Side-chain edits in a minibinder directed at a fungal Ras-associating domain

The target was the Ras-associating domain of adenylate cyclase from Mycosarcoma maydis. Its site was a largely acidic surface of helices and loops that also presented tyrosine rings, and the binder was a helical minibinder of 94 residues.

Target sequence: RNHFIRVYKTDGTFATLSCSLVSTANEVQTILARKSLTTESAAYRLFVRDKGSERPLGISDKPSQLQRRRLIQAGYTENDGLEDMGRDDLSYLLRFVFRPDSV

Starting binder sequence: MSEREKRRALREIVERKKRILERNLPLLFEELPDDPGRGERIEKRFERRLKRVIKRFRREHPGISEEVVERFREEFKDFLKKVVEEFERERRRR

Modelled complex:
Amino acid sequence: RNHFIRVYKTDGTFATLSCSLVSTANEVQTILARKSLTTESAAYRLFVRDKGSERPLGISDKPSQLQRRRLIQAGYTENDGLEDMGRDDLSYLLRFVFRPDSV
Amino acid sequence: MSEREKRRALREIVERKKRILERNLPLLFEELPDDPGRGERIEKRFERRLKRVIKRFRREHPGISEEVVERFREEFKDFLKKVVEEFERERRRR
Repeated sequence: RNHFIRVYKTDGTFATLSCSLVSTANEVQTILARKSLTTESAAYRLFVRDKGSERPLGISDKPSQLQRRRLIQAGYTENDGLEDMGRDDLSYLLRFVFRPDSV
Repeated sequence: MSEREKRRALREIVERKKRILERNLPLLFEELPDDPGRGERIEKRFERRLKRVIKRFRREHPGISEEVVERFREEFKDFLKKVVEEFERERRRR
């Protein structure tokens, strides 16, 4: 089953993707690179930000699973439609960021 | 499932949504820009989420009456407005 995730760029714009719970960060990065109109996508990585702390995802991490776990920790359940919640801004819990690895 | 059981199930969902709102409200206020419209944006966000949850519930339980659904929606909207206003008031007290 597919879940929505929202992925931000450094300029604050975002894309919303639908991917499965087993989709890897590497697969999501490939999709994002293809959707980008003007970016040098080979240098970009997927990060996760959890309020004040941002870390790169490993290539085998599963962004939809991470989001689902965080939603459950916040008290949401299957009855809330966890698969659709990523269409909303969830930055108060976590945010995915697609940006160059260099800081 | 009987109409009474459907109403009980919807009641449980609405009560859970209220608890989730109260648990996460401080995080939401901290995340959003501190301007006069913050409370209203939070209200609209949770209203949209409830609308989606109710739409899903009606698909799974098509016999539930529109009047019952609207009563629960209005109850949540009133609760949401009350809680957001109380939270904003408490932050202003200093």

In the starting design, the binder's first helix lay along target residues Ala74 to Thr77 and reached Tyr92, while its second helix directed arginines toward target Glu83, Asp88 and Asp89. All structures and binding outcomes described here were computed, and none was measured. Each mutant was compared with the template, meaning the best design up to that point.

1. Arg49Ile replaced a second-helix arginine that hydrogen-bonded to target Tyr76 and Tyr92 and formed a salt bridge with Asp88. This mutant showed a predicted loss in affinity and was set aside. It could not be placed reliably on the target, so its contacts were unknown. Isoleucine cannot make those polar bonds, which may have mattered in this particular background.

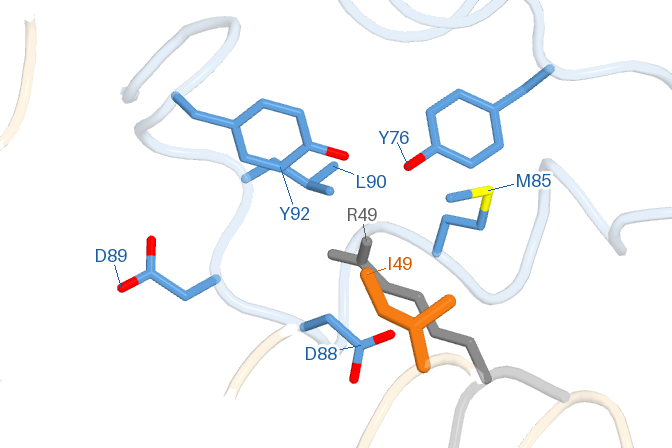
Arg49Ile, with the old side chain in gray, the new one in orange, and target residues including Tyr76, Asp88 and Tyr92 in blue. These views use one predicted model apiece and draw its polar contacts as dashes; the discussion ignores those that don't recur across predictions.

2. Glu31Asp shortened a first-helix side chain that rested against target Ser91 and Tyr92, near the like charge of Asp89. The edit was predicted to strengthen the interaction, and the mutant became the template. Aspartate kept the same neighbours, including the unfavourable charge, so the contacts did not explain the gain.

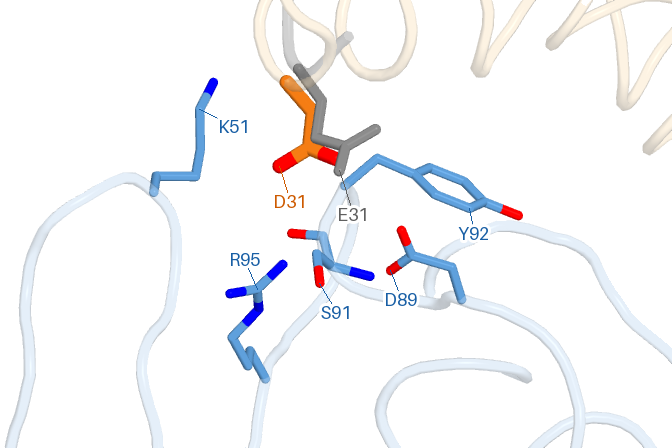
Glu31Asp beside target Asp89, Ser91 and Tyr92.

3. Ile20Val/Leu28Trp/Asp31Phe altered the first helix, where Ile20 lay against target Gly75 and Tyr76, Leu28 against Tyr92, and Asp31 against Ser91 and Tyr92. Carrying these edits, the binder was predicted to bind like the template, which was retained. The new residues kept those partners, and Phe31 touched target Asp89 without charge repulsion, but binder Arg45 lost its hydrogen bond to the Asp89 backbone. Small gains and losses may have cancelled.

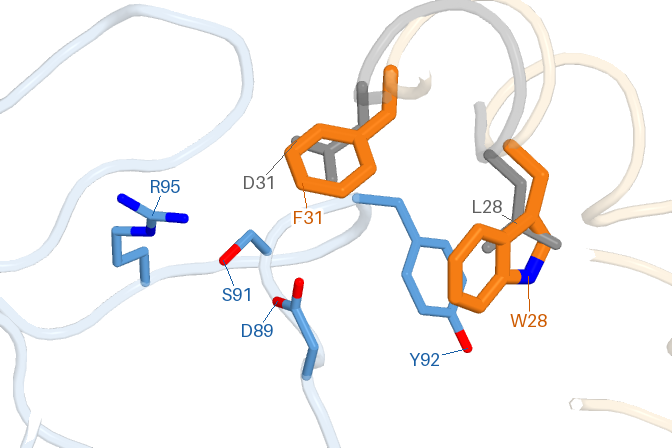
Asp31Phe and Leu28Trp with target Asp89, Ser91 and Tyr92.

4. Glu30Tyr changed a first-helix residue that had no persistent contact with the target. The mutant was expected to bind far less avidly than the template and was dropped. No dependable bound arrangement emerged, leaving the loss unexplained by contacts. An indirect effect on the helix was possible, since tyrosine favours helical structure less than glutamate does.

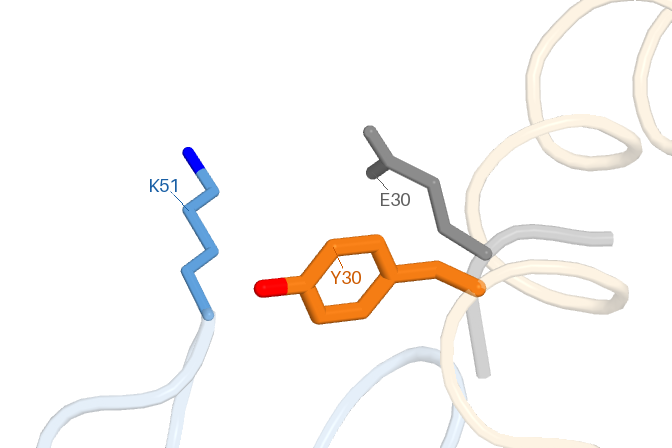
Glu30Tyr with target Lys51.

5. Glu22Leu/Leu28Ala/Arg49Ile spanned both helices. Glu22 had no lasting partner on the target, Leu28 touched Tyr92, and Arg49 bonded to Tyr76, Asp88 and Tyr92. Computed binding was essentially unaltered, and the template stood. Leu22 stayed out of the interface, Ala28 only grazed target Tyr92, and Ile49 leaned on Asp88. Binder Arg45 newly packed against target Asp89 and Tyr92, perhaps in compensation. The cost of Arg49Ile thus appeared to depend on the surrounding sequence.

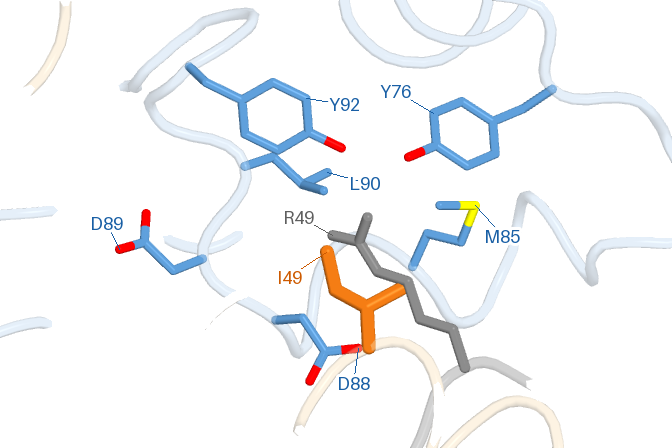
The Arg49Ile edit of this mutant among target Tyr76, Asp88, Asp89 and Tyr92.

6. Arg16Leu/Ile20Ser/Asn24Tyr rebuilt the contact face of the first helix. Arg16 had touched target Thr77, Ile20 had covered Gly75 and Tyr76, and Asn24 had met Tyr92 while hydrogen-bonding to the Ala74 backbone. Following these edits, the binder was predicted to bind far less tightly, and they were discarded. No reliable complex was obtained. Lost nonpolar packing at position 20 or crowding at 24 was plausible, but no single edit could be blamed.

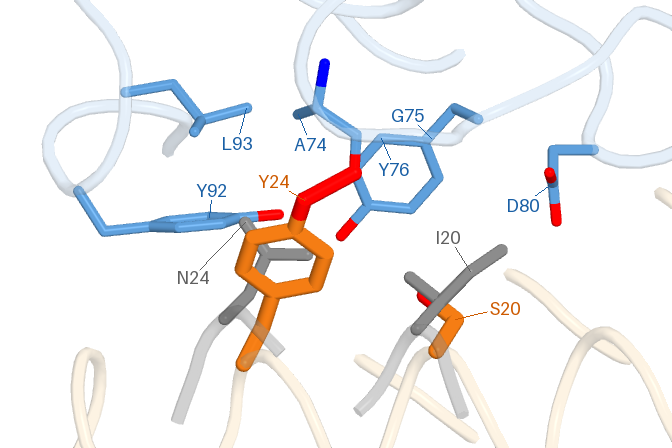
Asn24Tyr and Ile20Ser near target Ala74, Gly75, Tyr76 and Tyr92.

7. Arg49Trp put a large aromatic group in place of the arginine that bonded to target Tyr76, Asp88 and Tyr92. The prediction was no appreciable change in affinity, so the template was kept. Tryptophan settled against target Tyr76 and Asp80 and hydrogen-bonded to the latter, while binder Lys17 gained a hydrogen bond to Asn79. These contacts probably offset the lost ones.

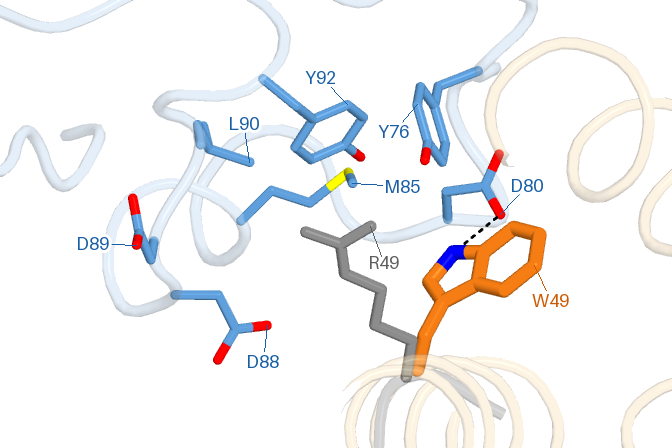
Arg49Trp with target Tyr76, Asp80, Asp88 and Tyr92.

8. Ile13Leu exchanged a first-helix residue that only brushed target Asn79. As modelled, the edit left the strength of the interaction about the same, and it was not adopted. Leucine made equally marginal contact, and although nearby contacts shifted, this peripheral position seemed indifferent to the choice of isomer.

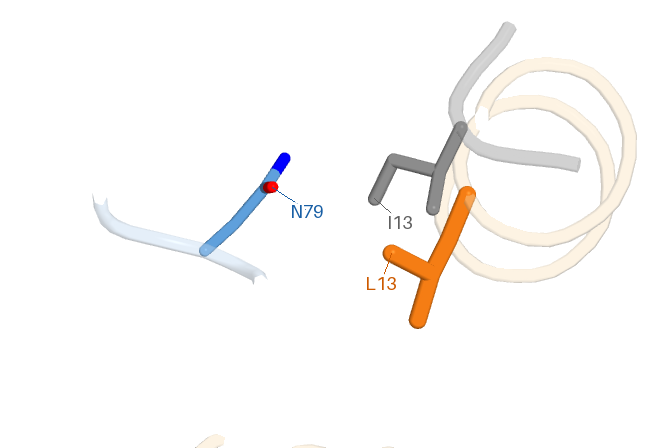
Ile13Leu beside target Asn79.

9. Arg23Val/Arg52Asn/Val53Tyr involved both helices. Arg23 had hydrogen-bonded to the backbone of target Gln73 and touched Ala74, Arg52 had formed a salt bridge with Asp88, and Val53 had rested on Asp80. With these edits, the binder was predicted to bind worse than the template, which remained in place. Val23 and Asn52 made no sustained contact, whereas Tyr53 lay across target Asn79 and Asp80. Binder Asn24 also lost its bond to target Ala74. Removing two arginines facing an acidic site was a likely cause, though neither removal was tested alone.

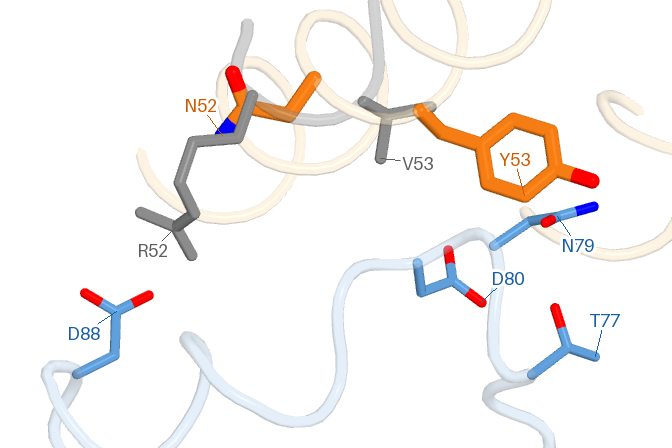
Val53Tyr and Arg52Asn with target Asn79, Asp80 and Asp88.

10. Lys17His replaced the first-helix lysine that formed a salt bridge with target Asp80. Much tighter binding was computed, and this mutant became the template. Histidine hydrogen-bonded to Asp80 and packed against target Tyr76, on which binder Arg49 now also rested. The compact, polar ring probably suited this spot because it could engage a carboxylate and an aromatic neighbour at once.

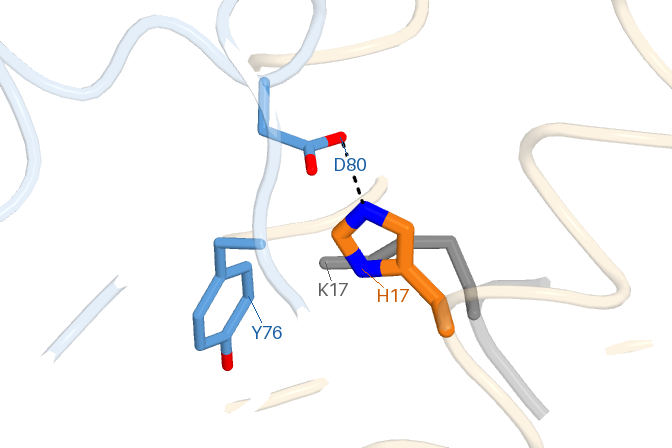
Lys17His with target Tyr76 and Asp80.

11. Arg45Tyr removed the second-helix arginine whose charge paired with target Asp89. After this edit, the binder was expected to hold the target far less tightly, and the mutant was rejected. Tyrosine lay against target Asp89, Leu90 and Tyr92, but the salt bridge was gone, and binder His17 lost both Tyr76 and Asp80. The bulky ring may have shifted the binder enough to disturb contacts on the other helix.

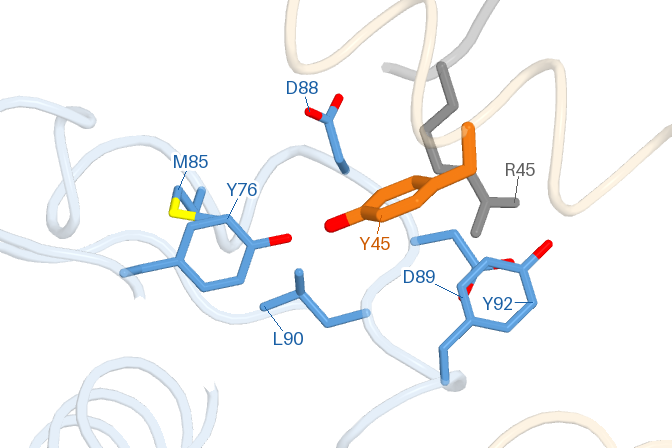
Arg45Tyr beside target Asp89, Leu90 and Tyr92.

12. Asp31Glu restored the starting residue where aspartate touched target Ser91 and Tyr92, close to Asp89. A slight loss in affinity was predicted, and the template kept aspartate. Glutamate preserved the packing and added a salt bridge to the target's own Arg49. The contacts did not account for the loss, but its direction agreed with the second mutant.

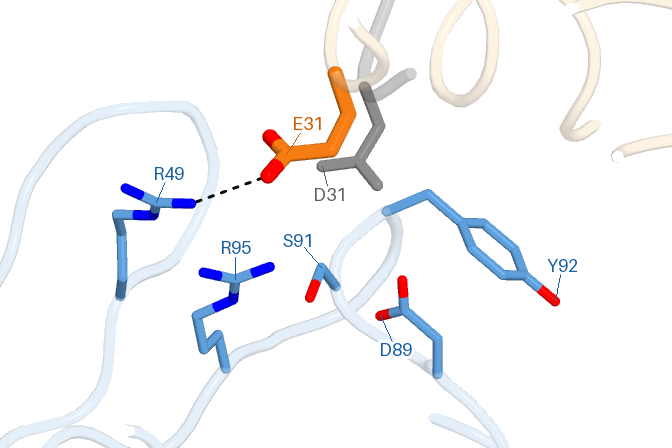
Asp31Glu with target Arg49, Asp89, Ser91 and Tyr92.

13. Asp31Leu/Arg45Asn/Arg49Ile removed three charges. Asp31 had touched target Ser91 and Tyr92 near Asp89, Arg45 had paired with Asp89, and Arg49 had engaged Tyr76, Met85, Asp88 and Tyr92. Together the edits strengthened the modelled interaction, and all were carried into the template. Leu31 only skimmed target Lys51 and Gly52, Asn45 hydrogen-bonded to the Asp89 backbone, and Ile49 packed against Met85 and Asp88. Binder Phe46 now reached target Tyr92, and binder Arg48 formed a salt bridge with Asp88. Relief of charge repulsion and the recruitment of these neighbours may have produced the gain, which could not be assigned to one edit.

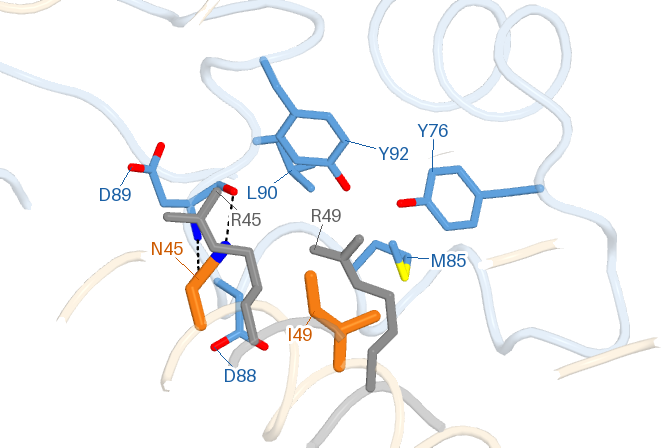
Arg49Ile and Arg45Asn among target Met85, Asp88, Asp89 and Tyr92.

14. Asn45His replaced the asparagine that touched target Asp89 and bonded to its backbone. The mutant was predicted to bind less avidly than the template and was not kept. Histidine instead packed against and hydrogen-bonded to target Tyr92, while binder Ile49 lost contact with Asp88. As with tyrosine, a ring here seemed a poor substitute for a polar link to Asp89.

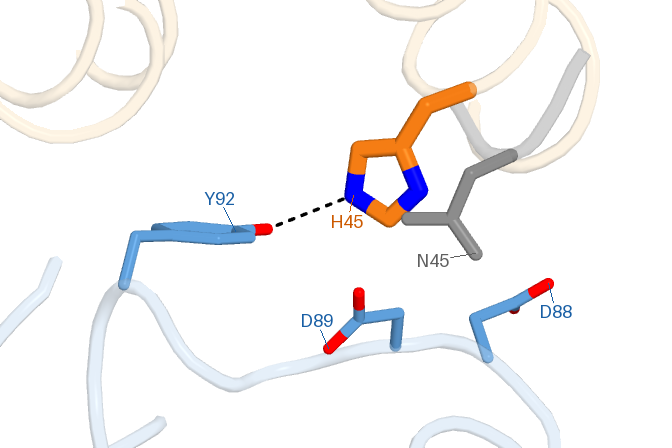
Asn45His with target Asp88, Asp89 and Tyr92.

The best design overall was the thirteenth mutant, which differed from the start by Lys17His/Glu31Leu/Arg45Asn/Arg49Ile. It was predicted to bind far better than the starting design, through a confidently modelled interface.

Final binder sequence: MSEREKRRALREIVERHKRILERNLPLLFELLPDDPGRGERIEKNFERILKRVIKRFRREHPGISEEVVERFREEFKDFLKKVVEEFERERRRR

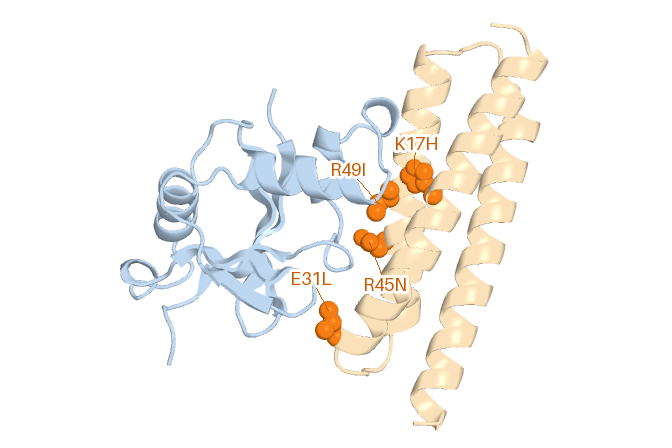
The whole final complex, with the target in pale blue, the binder in pale orange, and the side chains that differ from the start as orange spheres.

On the binder's first helix, the predictions most clearly favoured histidine at position 17, against target Tyr76 and Asp80. The best design also kept nonpolar Ile20 over target Ala74 to Tyr76, with Asn24 and Leu28 against Tyr92. At position 31, aspartate was preferred to glutamate, and nonpolar residues were accepted alongside other edits. On the second helix, the predictions favoured a polar, non-aromatic residue at 45 that could bond to target Asp89. Isoleucine at 49 suited target Met85 in a background where binder Arg48 and Arg52 paired with Asp88, Arg56 paired with Glu83, and Phe46 met Tyr92. The predictions argued against tyrosine or histidine at 45, tyrosine at 30, and Arg49Ile alone in the starting design, as well as the combined replacements tried at 16, 20 and 24 and at 23, 52 and 53.